Designing a nanobody against a group II intron maturase-specific domain

The target is a group II intron maturase-specific domain-containing protein from a Lentisphaerota bacterium.

Target sequence: MGKTRTGIHAESLLRFRRKVRKLTARDRGRSLAAVIGELNSLLRGWGGYFRPGLCETLAGELDHWIRRRLRAYVWTQWQLPRTRVSNLVERGTAQRWAVAVGNTRKGAWRLSKNGTVCAALPDDWFTRSAGVILLGSFCQ

Starting nanobody, numbered sequentially along the chain: EVQLVESGGGLVQAGGSLGLSCSASGLSIFNLAMGWYRQAPGKQREFVARIYIFGDTDYADTVKGRFTISRDNAKNTVYLQMNSLKPEDTAVYYCSSEFTRDRVYWGQGTLVTVSS

Folding the sequences together gives this model.
């Protein structure tokens, strides 16, 4: 358990979450590359500024939510069942499961918690491959 | 089967330039970070450069400003342009593809020798 000297004011967290929701809104029509670029600018600034009060628990909770937002965004960007199946298979999902999940009619937010989708877009893929600067990187 | 094949290694004089390429087969690199590592005799393999899926890059401090990593997803290939080479750059250079920390593929390596 780390030592916490200060907290982050609840209003600052609400504003931050609002900004993230706006940047990752699935109806924006922006490429994933553009969304990640904008998101990284926000995360770098906010995470750097609030570093003294940003504990591992809070950073972890916010990062979990940010990854879920991005999974929903990616799922929406794939649009068509064939594209979804193809991307799931390429990311290591067995064909049978990729077909079952890729042809779902469930919404992107529900699917962002789906085990098959999470395995295809695992937590560390965002940082190691996609280059997302998550808040955990500002903790010790 | 997944294969990463490096090419372009060889002998070059200090101050010279050399371009490496790495062709992937059995997988598509479009959603993978790609990287270069190097290993000199008797030393541990060290990071050289990484390029993320949307084009952002990272470099080791020892090569910044001299080396440039790039990718061509259509050709399924990643490149390392090495300028202003020094004898200290002598090593076997390995291409890597990285989905996550636990799903990494490596090439067999290409030798770069920089003589004075």
């Amino acid at each position: 358990m780390g030592k916490t000297r200060t907290g982050i004011h609840a209003e600052s967290l609400l504003r931050f979450r609002r900004k993230v929701r706006k940047l990752t809104a699935r109806d924006r029509g922006r490429s994933l590359a553009a969304v990640i670029g904008e998101l990284n600018s926000l995360l770098r600034g906010w995470g750097g500024y609030f570093r003294p009060g940003l504990c591992e628990t809070l950073a972890g909770e916010l990062d979990h939510w940010i990854r879920r937002r991005l999974r929903a965004y990616v799922w929406t960007q794939w649009q068509l069942p064939r594209t979804r199946v193809s991307n799931l298979v390429e990311r290591g999902t067995a064909q049978r499961w990729a077909v079952a999940v890729g042809n779902t009619r469930k919404g992107a937010w529900r699917l962002s918690k789906n085990g098959t989708v999470c395995a295809a877009l695992p937590d560390d893929w965002f940082t190691r491959s996609a280059g997302v600067i998550l808040l955990g990187s500002f903790c010790q | 089967e997944v294969q990463l094949v490096e090419s372009g290694g060889g002998l070059v004089q200090a101050g010279g330039s050399l371009g490496l390429s790495c062709s992937a087969s059995g997988l598509s690199i479009f959603n993978l970070a790609m990287g270069w590592y190097r290993q000199a005799p008797g030393k541990q393999r060290e990071f050289v450069a990484r390029i993320y899926i949307f084009g952002d890059t990272d470099y080791a401090d020892t090569v910044k400003g001299r080396f440039t990593i790039s990718r061509d997803n259509a050709k399924n290939t990643v490149y390392l342009q090495m300028n202003s080479l020094k004898p200290e750059d002598t090593a076997v250079y390995y291409c890597s593809s990285e989905f996550t920390r636990d799903r990494v593929y490596w090439g067999q390596g290409t030798l770069v020798t920089v003589s004075s």

Nothing here is measured at the bench: all structures and effects on binding are computed predictions.

The first design changes L to Y at position 32 in CDR1 and I to V at position 53 in CDR2. Binder L32 grazes target S129, while I53 rests against target W125, S129 and A130. Does this variant represent an improvement in binding?

Result: Yes, a large predicted improvement, making it the incumbent, the design to build on. V53 loses the W125 contact but keeps a backbone hydrogen bond to S129, and Y32 makes no lasting contact. These contacts don't explain the gain, and neither substitution can be credited alone.

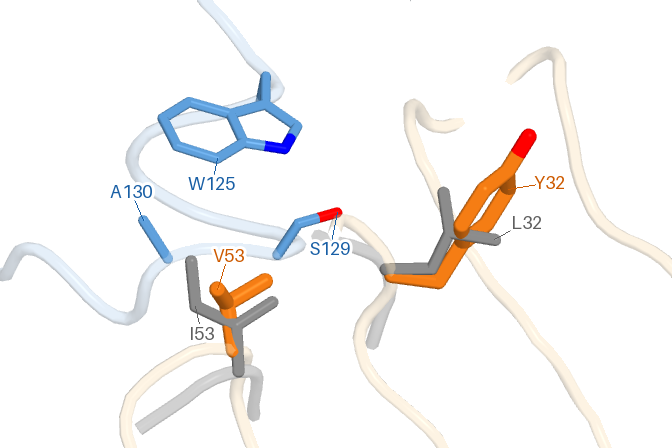
Substitutions at 32 and 53 with target W125, S129 and A130, showing old side chains in gray, new in orange and the target in blue. These views use one predicted model apiece and draw its polar contacts as dashes; a bond that most other predictions lack is treated as absent in the text.

Binder N31 hydrogen-bonds to target R91 and W125, and binder D56 brushes target N40. Do N to P at position 31 and D to R at position 56 improve complementarity?

Result: Yes, predicted binding improves, and both are kept. P31 retains the backbone bond to W125. R56 bonds to the backbone of target G131 and touches I133, despite nearing the target's like-charged R44. Those contacts or a proline-stiffened loop may help.

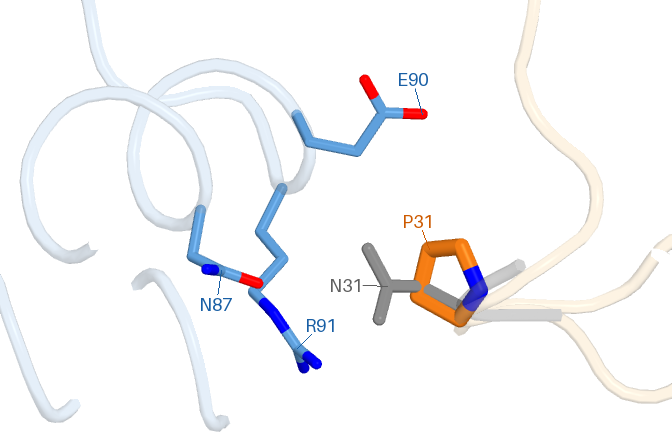
N to P at position 31, with target N87, E90 and R91.

Next come R to W at position 50 and F to L at position 99. R50 skims target R128, while F99, in CDR3, lies against target R91, P122 and W125. Is this variant a weaker or stronger partner?

Result: Much weaker, the prediction suggests, so the incumbent stays. W50 still only skims R128, but L99 has no stable contact. Leucine probably cannot fill the space the aromatic ring covers, though W50 may share the blame.

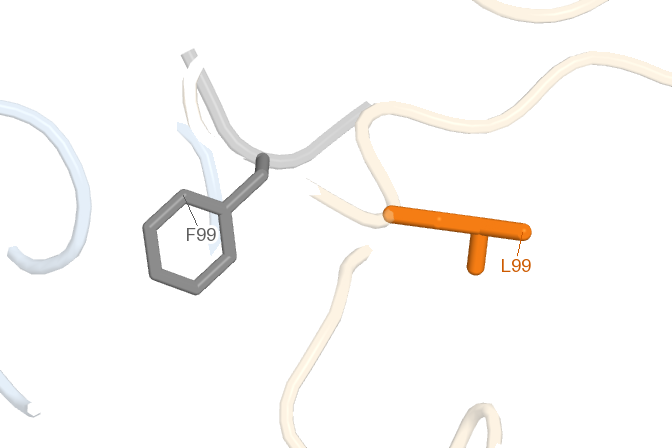
F to L at position 99, with the old binder laid onto the new pose.

Binder D58, in CDR2, has no regular contact with the target. Does D to E at position 58 improve binding, or is it a liability?

Result: Neither; it is predicted to be neutral and is not kept. The longer side chain carries the same charge and still finds no partner.

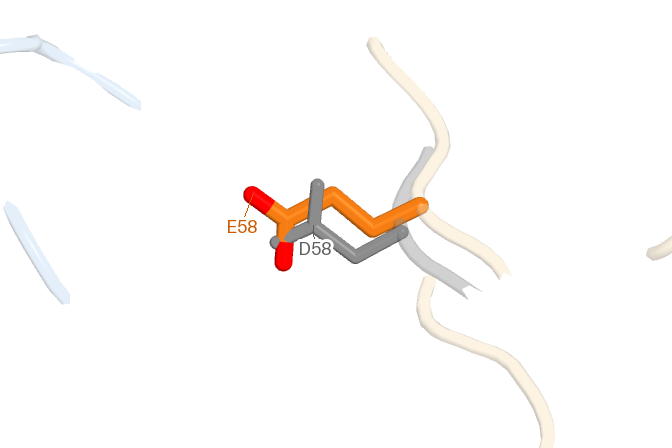
D to E at position 58.

Binder V104, in CDR3, also lacks a steady contact. Does V to T at position 104 disrupt association with the target?

Result: No, modelled association is essentially unaffected, and the incumbent stands. Threonine is similar in size and likewise stays out of the interface.

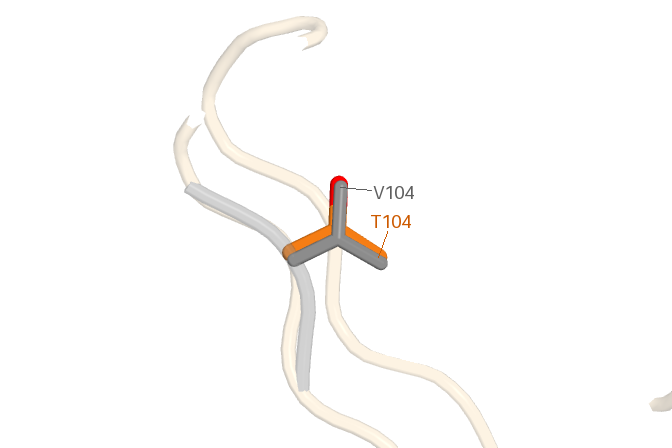
V to T at position 104.

Binder P31 makes a backbone bond to target W125, and binder R50 just reaches target R128. Is the interaction likely to be reinforced by P to M at position 31 and R to G at position 50?

Result: No, it is predicted to be undermined, and both are dropped. M31 nestles among target L32, V74, W78, R91 and W125, while G50 makes no contact. Meanwhile, binder F54 loses target L32 and A130, and binder R56 loses its bond to G131. The new packing may come at the expense of CDR2's fit.

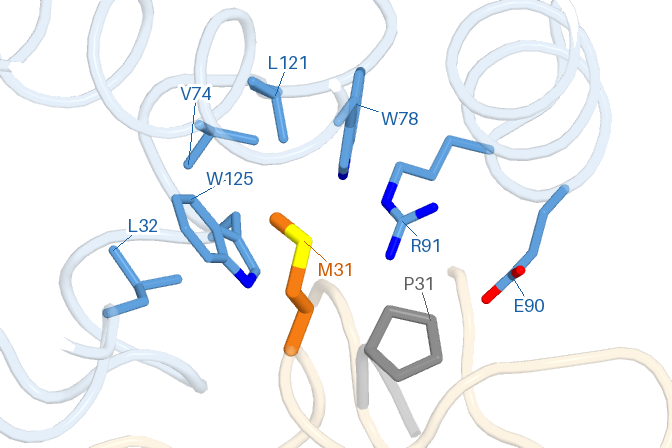
P to M at position 31, with target L32, V74, W78, R91 and W125.

Binder F30, in CDR1, now only brushes target N87 and R91. Does F to G at position 30 represent an improvement in binding?

Result: Yes, a predicted improvement, and it joins the incumbent. G30 makes no steady contact, but binder S28 now settles against target E90. Removing a bulky, little-used ring may let the loop sit better.

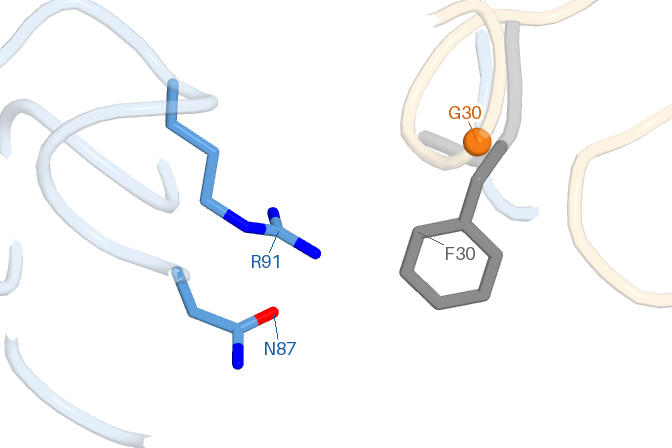
F to G at position 30, with target N87 and R91.

Binder E98 forms a salt bridge with target R128, and binder F99 covers target R91, P122 and W125. Both make backbone bonds to target S129. Do E to D at position 98 and F to M at position 99 improve complementarity?

Result: No, computed binding worsens sharply, and the incumbent holds. D98 keeps the salt bridge, but both backbone bonds vanish and M99 merely grazes S129. Losing the ring is again a likely cause, though it is not isolated.

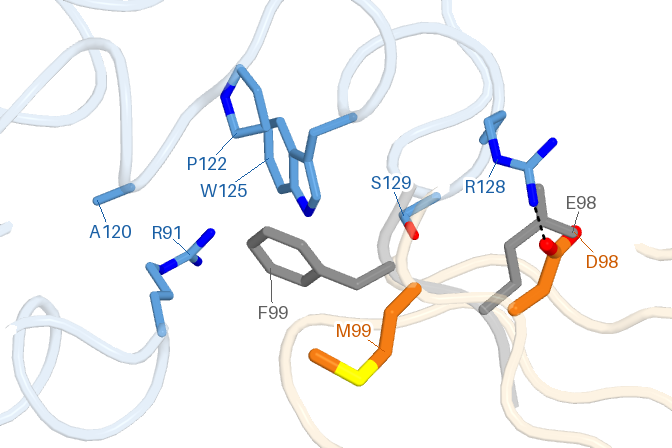
Substitutions at 98 and 99, with target R91, P122, W125, R128 and S129.

Binder S28 hydrogen-bonds to target E90, and binder P31 now leans on target E90 and R91. With S to P at position 28 and P to G at position 31, is the nanobody a weaker or stronger partner?

Result: Weaker, by prediction, so neither is kept. P28 touches E90 without the hydrogen bond. G31 makes backbone bonds to target W125 and S129 but loses proline's packing, and binder F99 loses its bond to S129. The missing hydroxyl or a looser loop could be responsible.

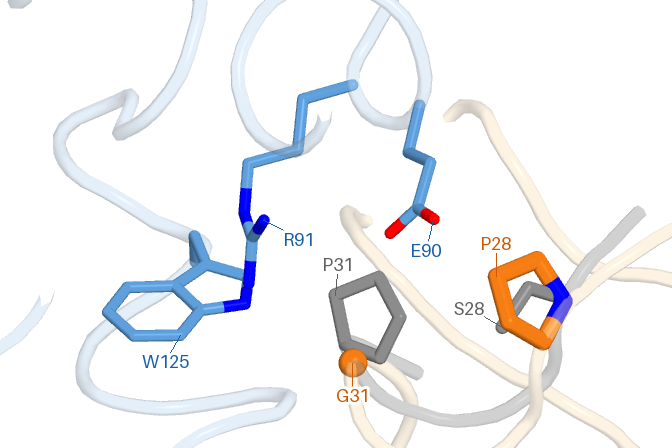
Substitutions at 28 and 31, with target E90, R91 and W125.

Binder F54, in CDR2, sits on a hydrophobic patch formed by target L32, A33, I36 and A130. Does F to N at position 54 improve binding, or is it a liability?

Result: It's a severe predicted liability and is discarded. The variant cannot be placed reliably, so its contacts are unknown. A small polar amide is presumably a poor match for this greasy surface.

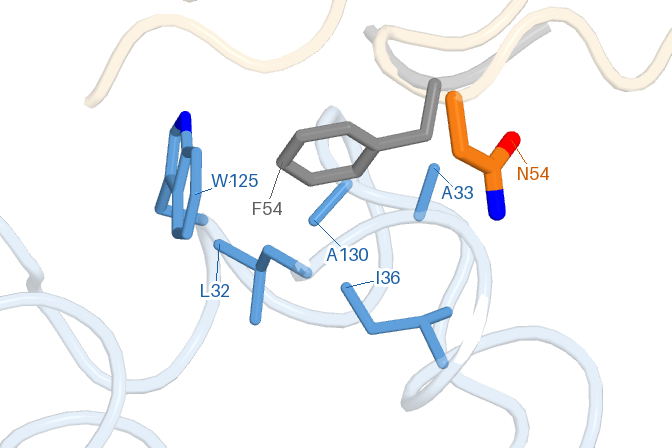
F to N at position 54, laid onto the earlier pose, with target L32, A33, I36 and A130.

Binder E98 lies along target R128 and pairs with its charge. Does E to I at position 98 disrupt association?

Result: No, predicted association is about the same, and E98 stays. I98 gives up the salt bridge but keeps the backbone bond to target S129, suggesting that the charge pair is dispensable.

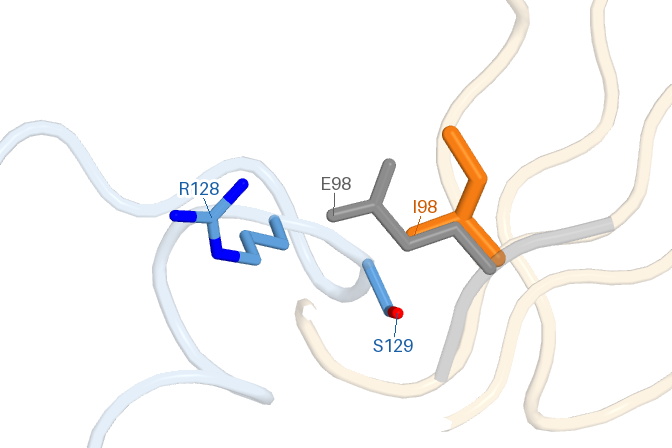
E to I at position 98, with target R128 and S129.

Binder S28 bonds to target E90, while binder D58 remains unengaged. Are S to T at position 28 and D to E at position 58 likely to reinforce the interaction?

Result: No, it is expected to be left as is, and the incumbent remains. T28 touches E90 without hydrogen-bonding, and E58 finds no partner. That bond therefore seems minor, which points toward the proline changes in the earlier design at 28 and 31.

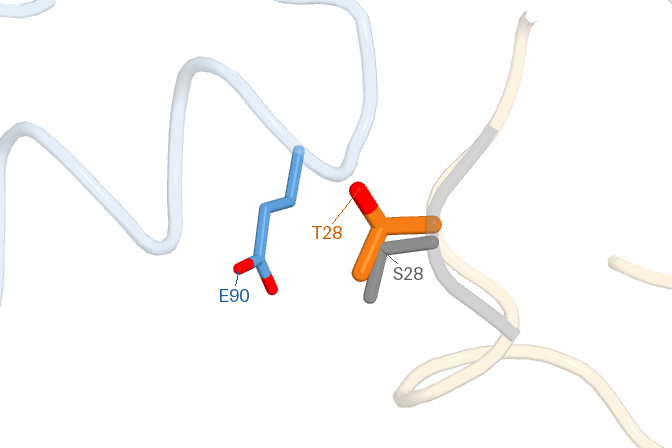
S to T at position 28, with target E90.

Binder A33, in CDR1, tucks against target S129. Does A to N at position 33 represent an improvement in binding?

Result: No, a predicted regression, so alanine stays. N33 touches target R128 and S129 and adds a hydrogen bond to the R128 backbone. Fitting and desolvating a larger polar group may cost more than that bond repays.

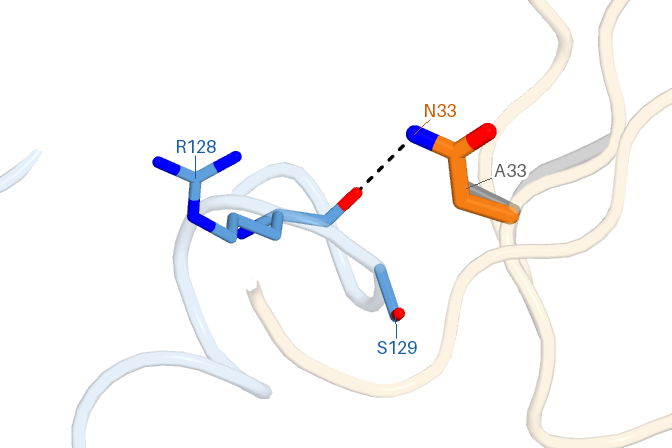
A to N at position 33, with target R128 and S129.

Binder R56 engages target G131 and I133, and binder T100 rests on target P122, D124 and W125. Do R to G at position 56 and T to N at position 100 improve complementarity?

Result: No, modelled binding is roughly unchanged, and neither is adopted. G56 loses both contacts, while N100 touches only D124, now with a hydrogen bond. Either the old contacts matter little or the two effects cancel.

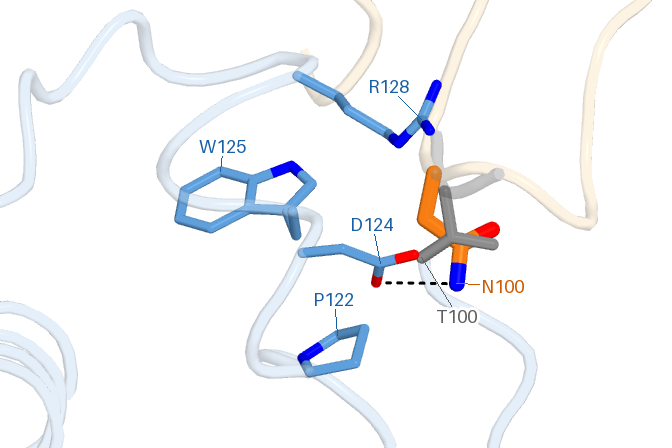
T to N at position 100, with target P122, D124, W125 and R128.

Binder R101, in CDR3, makes a backbone bond to target D124 and lies against target R128 despite their like charges. Does R to W at position 101 make a weaker or stronger partner?

Result: Far weaker, the prediction says, and it is rejected. W101 moves to target R91 and G92, the D124 bond disappears, and binder V53 and E98 lose target A130 and R128, respectively. The bulky ring appears to change how CDR3 sits.

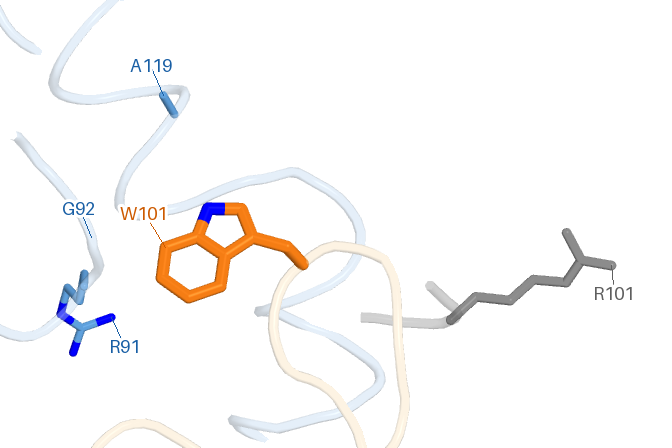
R to W at position 101, with the old binder laid onto the new pose beside target R91, G92 and A119.

The best design carries G30, P31, Y32, V53 and R56. It is predicted to bind far better than the starting nanobody, with a confidently modelled interface.

Final sequence: EVQLVESGGGLVQAGGSLGLSCSASGLSIGPYAMGWYRQAPGKQREFVARIYVFGRTDYADTVKGRFTISRDNAKNTVYLQMNSLKPEDTAVYYCSSEFTRDRVYWGQGTLVTVSS

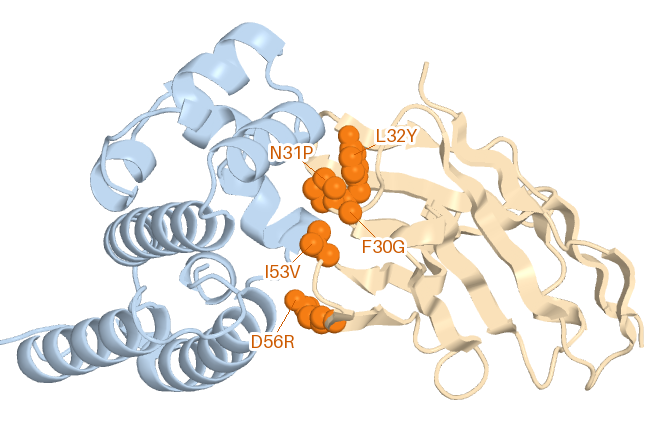
The final complex, with the target pale blue, the binder pale orange and the changed side chains as orange spheres.

For this target, the predictions favor two aromatic anchors: binder F54 on the patch of target L32, A33, I36 and A130, and binder F99 against target R91, P122 and W125, although F99 is only ever changed alongside another residue. They also favor compact side chains beside target S129, namely binder A33 and V53, and arginine over tryptophan at 101. In CDR1 they prefer glycine at 30 and, judging from paired substitutions, proline at 31.

Binder positions 58 and 104 tolerate conservative changes, and the salt bridge from 98 appears optional. The predictions disfavor replacing either anchor with a polar or non-aromatic residue, and adding bulk at 33 or 101, even when it brings new contacts.